The target is the RNA polymerase sigma-70 region 2 domain-containing protein from an unclassified Pedobacter.

Target sequence: MENQSSFVLMYRTYAAPLYGVILKWVTKEDEAKQILEETFVQAWNSRDSLPIHQLKQFSQLHLIAKRLSKRYLVN

Starting antibody Fv, numbered sequentially along each chain: VH: QVQLVQSGAEVKKPGASVKLSCKASGYSFIYDYINWVRQAPGQGLEWIGRILPLRGTTSYAQKFQGRATLTADESTSTAYMELSSLRSEDTAVYFCARAQFINDGLSRYYWGQGTLVTVSS VL: DIQMTQSPSSLSASVGDRVTITCRASQSIINYLNWYQQKPGKAPKLLIYAASKLQSGVPSRFSGSGSGTDFTLTISSLQPEDFATYYCQQHFTSVSTFGQGTKVEIK

Predicted starting complex, target first:
Amino acid sequence: MENQSSFVLMYRTYAAPLYGVILKWVTKEDEAKQILEETFVQAWNSRDSLPIHQLKQFSQLHLIAKRLSKRYLVN
Amino acid sequence: QVQLVQSGAEVKKPGASVKLSCKASGYSFIYDYINWVRQAPGQGLEWIGRILPLRGTTSYAQKFQGRATLTADESTSTAYMELSSLRSEDTAVYFCARAQFINDGLSRYYWGQGTLVTVSS
Amino acid sequence: DIQMTQSPSSLSASVGDRVTITCRASQSIINYLNWYQQKPGKAPKLLIYAASKLQSGVPSRFSGSGSGTDFTLTISSLQPEDFATYYCQQHFTSVSTFGQGTKVEIK
């Protein structure tokens, strides 16, 4: 069960390590920051249909971030 | 029902600052970007910047870097844009726009009604 | 910043004409492109999002096509209410940009 306060805690817990992983895929800091923010925006907007499981939070956020990174890896 | 209601018209002298507000309702305020766009009389749309209220993360067009400051207040669901060192060429209608998230960073934009800022000596 | 170049800057057309407006990005933006209609004194109205998807409530005579760098807005049969200025917008990066606009005027 996610609410705004538990979602903010998830952001605080995982944002930094996720950012480090994203930088391995895209080297430009502006792109990496955008992917990071959009990952949490997507997780929030899909919370009713595809909720983040409490025990799998980082791995699910990682999958979202990887999908979002694809547009920066084209070409 | 999504609504973006902007503050009233402003008249300013050159060198002053203006702070405009954009009150949002009908959606989860902190999880969509708020964009600011202006339009001088008879001119096209000019993007200024955006803010994600979740963390207050901002991006600005190069032209406005250092002059525009975007903030957001979650408790009132209100976004703000401050523009400093005003000049006559800053006379414009200033819009806020919500970037409604769709998927994978794609967004649809919903616009406020605009605020006229007139800068005259 | 990604530059968006619209063509033409203005055009004159008659009711019933097919109208085509183009927008070119200075780098690939995939399909992160929206089209807007704006009438004097009004906020822009979304017509097309994701390059080709029609916004709810927008007449089917409007269509968008293209991906990458070259995009087209088409009005299949111009109506009196379609005389307005049209803008493309990219939102691929954190810094969005608009084309300079295309004014569609009555002939």

All structures and binding effects here are predictions drawn from modelled interfaces, not measurements.

If the starting design, our baseline, acquires VH Asp104Val, which way does binding move?

Prediction: Sharply downward. VH Asp104, in CDR-H3, forms a salt bridge with target Arg67, rests against Leu68 and makes backbone hydrogen bonds to Gln42 and Arg71. With valine, no reliable complex emerges, probably because this basic patch needs a negative partner.

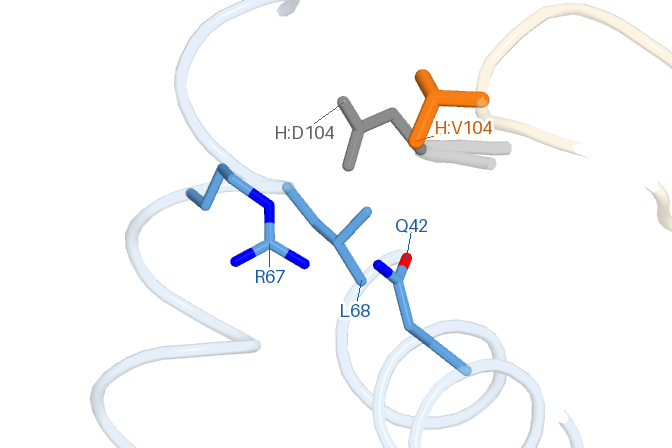
VH Asp104Val overlaid on the baseline pose, with the old side chain gray, the new one orange and target Gln42, Arg67 and Leu68 blue. Here and below, any dashes link polar atoms that lie close in one sampled model; some don't hold up in repeat predictions, and the text doesn't count them.

Good or bad for binding: VH Tyr31Asp?

Prediction: Very bad. This CDR-H1 tyrosine lies against target Phe7 and Trp44, and the variant finds no convincing placement. A small, charged side chain is presumably poor cover for aromatic rings.

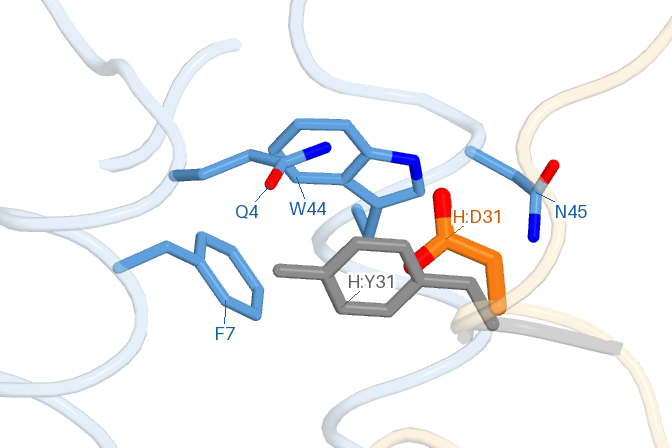
VH Tyr31Asp overlaid on the baseline pose, with target Phe7 and Trp44.

What is the verdict on VH Tyr33Leu with VH Gly105Asp: tighter, looser or the same?

Prediction: Much looser. VH Tyr33 only grazes target Glu37, and VH Gly105 brushes Glu38, Leu68 and Arg71, yet the variant cannot be placed dependably. Aspartate may crowd the site or repel target Glu38, but the substitutions cannot be judged separately.

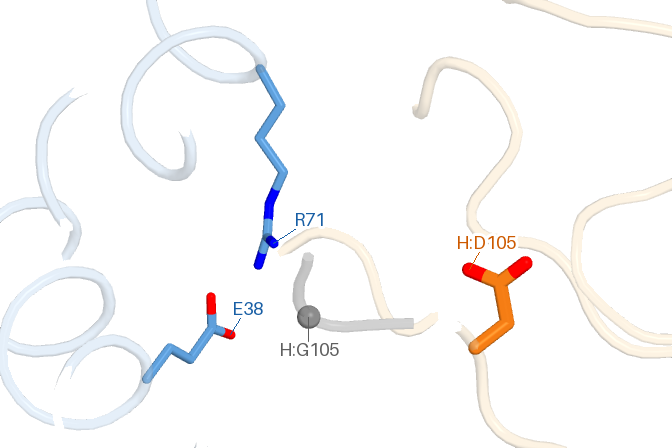
VH Gly105Asp overlaid on the baseline pose, with target Glu38 and Arg71.

Does VH Phe101Glu tend to improve or spoil binding?

Prediction: It spoils it badly. The CDR-H3 ring sits against target Val41, Gln42 and Asn45, while glutamate yields no credible complex. Bringing a negative charge near target Glu38 is a plausible cause.

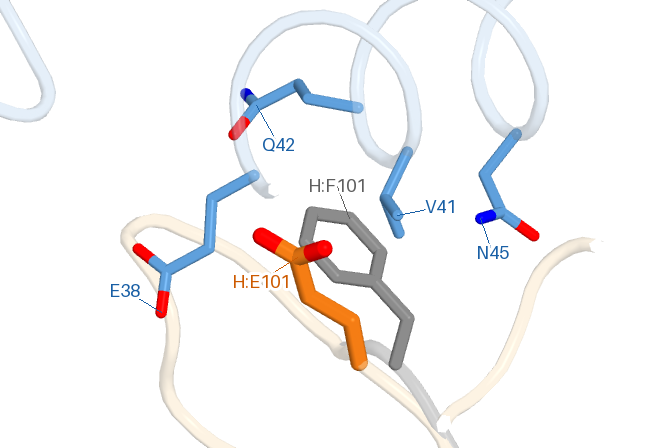
VH Phe101Glu overlaid on the baseline pose, with target Glu38, Val41, Gln42 and Asn45.

Following VL Phe92Tyr, how does the binder compare with the baseline?

Prediction: It binds worse. Either ring at this CDR-L3 position leans on target Arg71 and keeps a backbone hydrogen bond to it. Tyrosine even adds a bond to that arginine's backbone, so the contacts do not explain the decline.

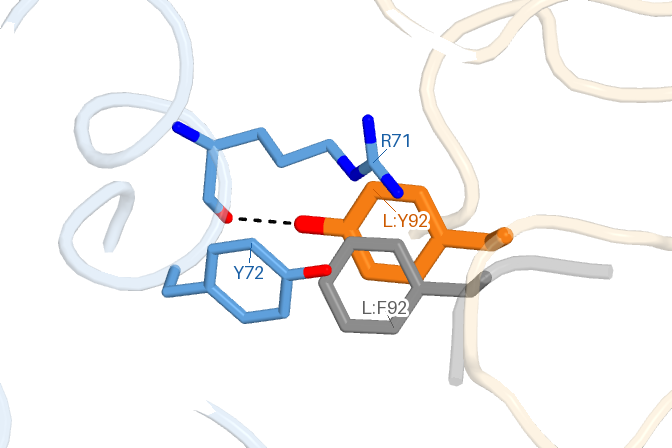
VL Phe92Tyr with target Arg71 and Tyr72.

Does VH Ser28Asp with VL Tyr32His leave binding unchanged?

Prediction: No, it falls steeply. In the baseline, VH Ser28 touches target Trp44, and VL Tyr32, in CDR-L1, both lies against and hydrogen-bonds to target Arg71. The variant has no trustworthy binding mode, and this round alone cannot assign the blame.

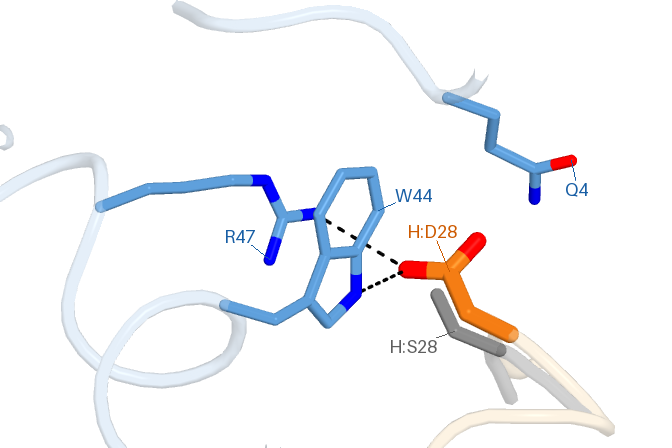
VH Ser28Asp with target Gln4, Trp44 and Arg47.

Suppose the baseline acquires VH Phe101Arg and VL Tyr32Val: where does binding go?

Prediction: Far downward. The pair removes one ring from target Val41, Gln42 and Asn45 and another from Arg71, and no dependable complex remains. Valine cannot reproduce the tyrosine's hydrogen bond, though either substitution could be responsible.

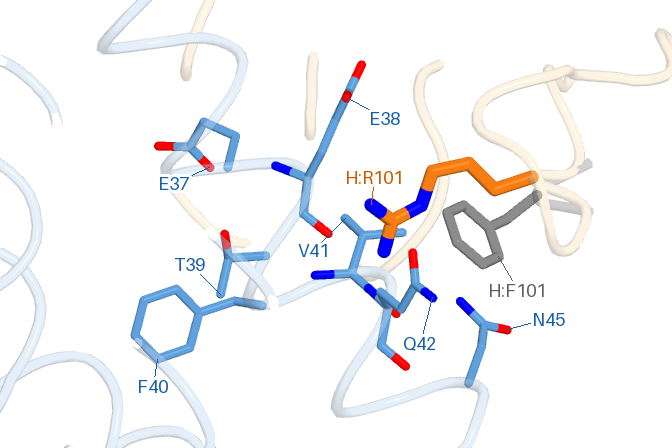
VH Phe101Arg overlaid on the baseline pose, with target Glu38, Val41, Gln42 and Asn45.

Is VH Leu54Tyr with VL Ser94Ile good or bad for binding?

Prediction: Bad. VH Leu54, in CDR-H2, touches target Tyr11, whereas its replacement finds no lasting partner. VL Ile94 rests on target Gln34 without the serine's backbone hydrogen bond. New bonds form elsewhere, but VH Asp104 and VL Ile30 each lose a contact with target Arg71, which may outweigh them.

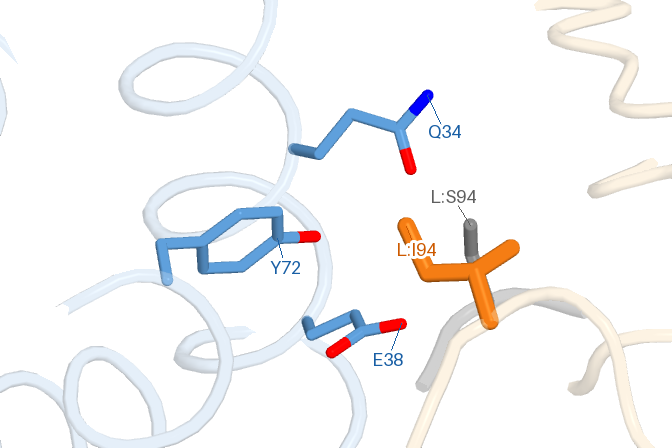
VL Ser94Ile, with the baseline overlaid on the new pose, beside target Gln34, Glu38 and Tyr72.

Tighter, looser or the same with VH Leu52Val and VL Ser94Leu?

Prediction: Far looser. VH Leu52 covers target Glu37 and Val41, and VL Ser94 bonds to Gln34; the variant's placement is uncertain. Valine may fall short, or leucine may suit the polar surroundings poorly. The baseline is still the starting design.

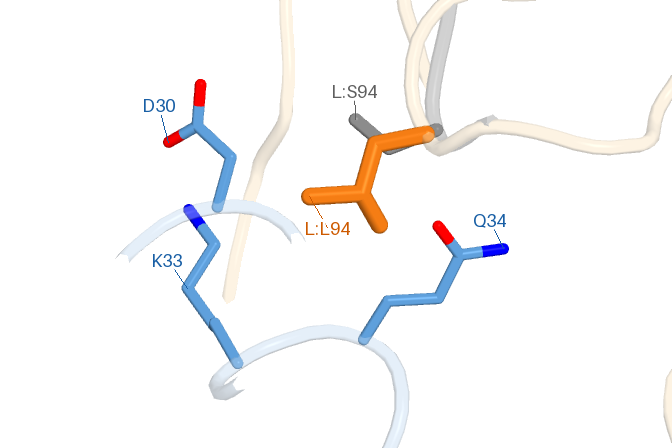
VL Ser94Leu with target Asp30, Lys33 and Gln34.

Would VH Ser28Asp alone improve or spoil binding?

Prediction: It improves it greatly. Aspartate keeps the serine's contact with target Trp44, adds a hydrogen bond to it and forms a salt bridge with Arg47. That charge pairing likely helps, although contacts also shift elsewhere. The earlier failure of this substitution with VL Tyr32His now points toward the histidine. VH Asp28 joins the baseline.

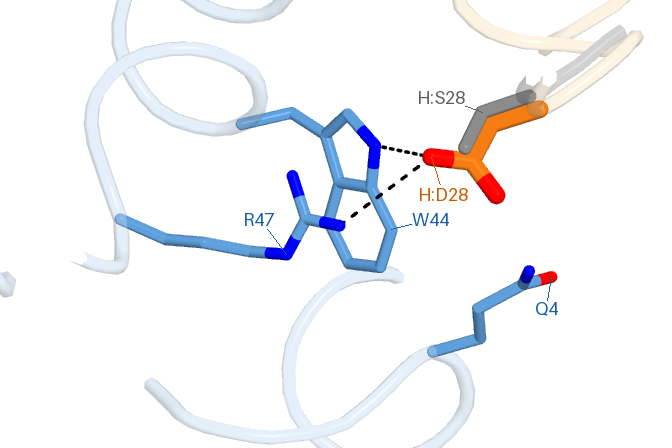
VH Ser28Asp with target Gln4, Trp44 and Arg47.

After VH Asn103His and VL Tyr32Asp, how does the binder compare with this baseline?

Prediction: It binds worse. VH Asn103 only skims target Gln42 and Arg67, whereas histidine hydrogen-bonds to Ser46 and touches Ile64. However, VL Asp32 loses the tyrosine's hold on target Arg71, the binder shifts, and CDR-H2 contacts with target Tyr11 disappear. An opposite charge does not guarantee a salt bridge.

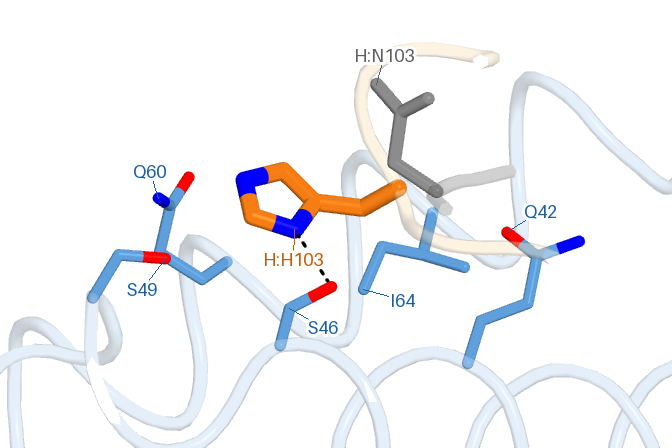
VH Asn103His, with the baseline overlaid on the new pose, beside target Gln42, Ser46 and Ile64.

Is binding unchanged by VH Arg55Leu with VH Thr57Ser?

Prediction: No, it goes up. In CDR-H2, VH Leu55 keeps the arginine's contact with target Tyr11 and also meets Glu37. VH Ser57 retains the threonine's hydrogen bond to target Glu37 but no longer touches Lys33, while VH Arg50 gains a salt bridge to Glu37. Leucine may suit the aromatic surface better, though credit belongs to the pair. Both enter the baseline.

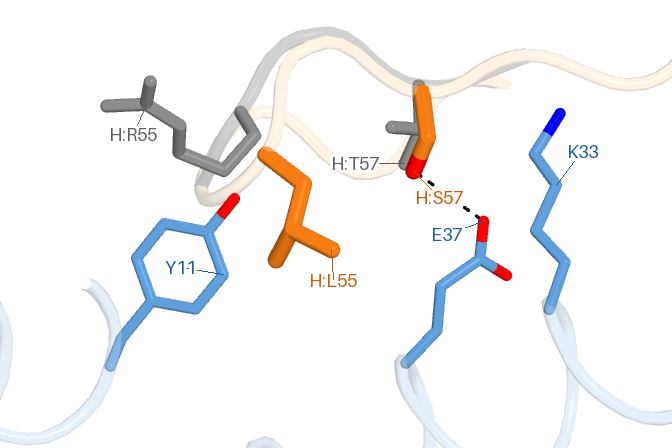
VH Arg55Leu and VH Thr57Ser with target Tyr11, Lys33 and Glu37.

If the baseline takes on VH Gly105Tyr, which way does binding move?

Prediction: Steeply downward. The glycine sits just within reach of target Glu38, Leu68 and Arg71, and tyrosine leaves no convincing complex. Together with the earlier variant carrying aspartate here, this suggests that CDR-H3 needs glycine's small size or backbone freedom.

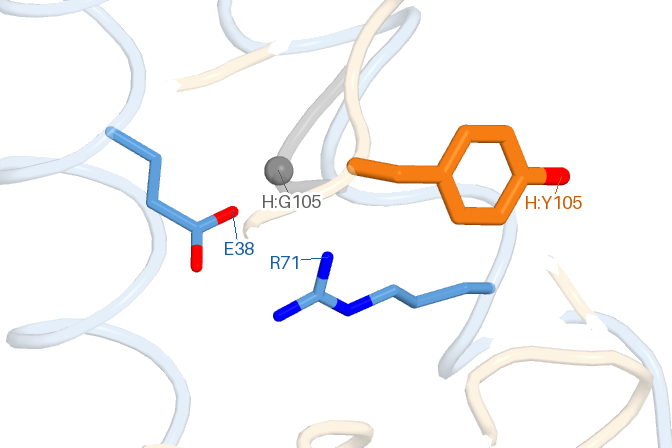
VH Gly105Tyr overlaid on the baseline pose, with target Glu38 and Arg71.

Good or bad for binding: VH Leu54Phe?

Prediction: Neither. The leucine now only brushes target Val8, Tyr11 and Phe40, while phenylalanine settles against Phe7 and Tyr11. Losses elsewhere, including the bond from VL Tyr32 to target Arg71, may cancel that gain. The baseline keeps leucine.

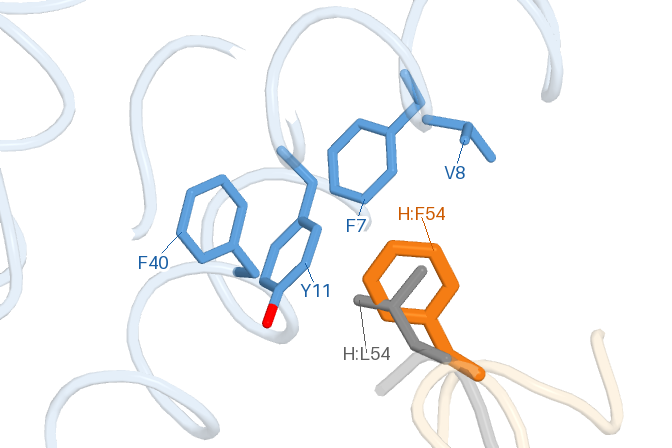
VH Leu54Phe with target Phe7, Val8, Tyr11 and Phe40.

And the verdict on VL Tyr32Leu: tighter, looser or the same?

Prediction: Looser. Leucine still touches target Arg71 but cannot hydrogen-bond to it, and the salt bridge from VH Asp28 to target Arg47 also goes. Every variant replacing this tyrosine fares worse, suggesting that its ring and hydroxyl together suit the arginine.

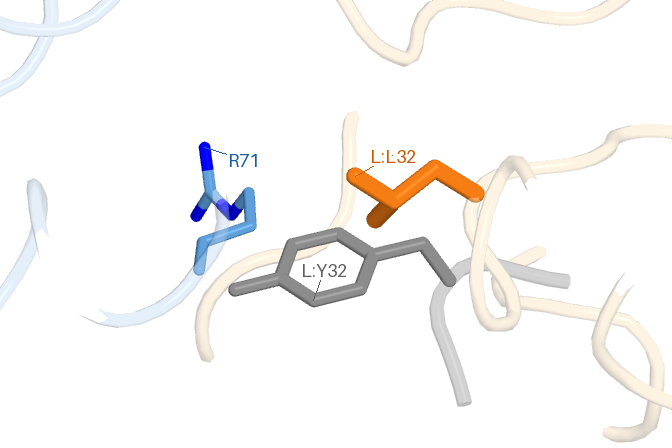
VL Tyr32Leu with target Arg71.

Does VH Phe101Arg on its own improve or spoil binding?

Prediction: It improves it. Arginine gives up the ring's contacts with target Gln42 and Asn45, stays against Val41 and forms a salt bridge with Glu38. Since glutamate here does so poorly, charge is the likely explanation. The earlier setback with this arginine probably reflects VL Tyr32Val, although the baseline has changed since. VH Arg101 is kept, even though VH Asp28 loses its bridge to target Arg47.

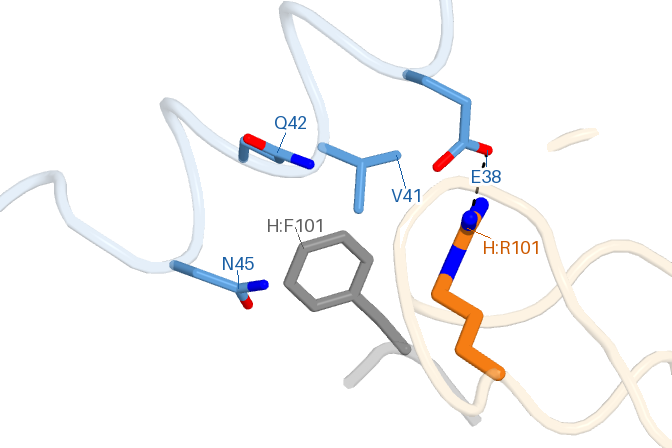
VH Phe101Arg with target Glu38, Val41, Gln42 and Asn45.

The best design overall carries VH Ser28Asp, Arg55Leu, Thr57Ser and Phe101Arg. It has a confidently modelled interface and is predicted to bind far better than the starting design.

Final sequence: VH: QVQLVQSGAEVKKPGASVKLSCKASGYDFIYDYINWVRQAPGQGLEWIGRILPLLGSTSYAQKFQGRATLTADESTSTAYMELSSLRSEDTAVYFCARAQRINDGLSRYYWGQGTLVTVSS VL: DIQMTQSPSSLSASVGDRVTITCRASQSIINYLNWYQQKPGKAPKLLIYAASKLQSGVPSRFSGSGSGTDFTLTISSLQPEDFATYYCQQHFTSVSTFGQGTKVEIK

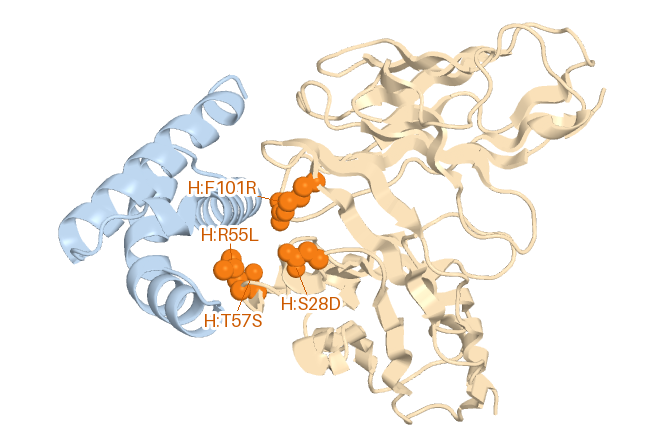
The whole final complex, with the target pale blue, the binder pale orange and side chains that differ from the start as orange spheres.

So what does this target want? The predictions favor matching its charged patches. Target Arg67 and Arg71 take aspartate at VH 104, with VL Tyr32 hydrogen-bonding to Arg71 and VL Phe92 lying against it. Target Glu38 takes arginine at VH 101, and Glu37 takes VH Arg50 plus the hydroxyls of VH Tyr33 and VH Ser57. Aspartate is also favored at VH 28, though its contacts do not persist in the final model.

For the target's hydrophobic surface of Phe7, Tyr11, Phe40, Val41 and Trp44, the predictions favor tyrosine at VH 31, leucine at VH 55, and leucine or phenylalanine at VH 54. They disfavor acids at VH 31 and 101, losing the acid at VH 104, enlarging VH Gly105, replacing VL Tyr32 and adding a hydroxyl to VL Phe92. Bulky aliphatic residues at VL 94 also look unpromising, though they appear only alongside other substitutions.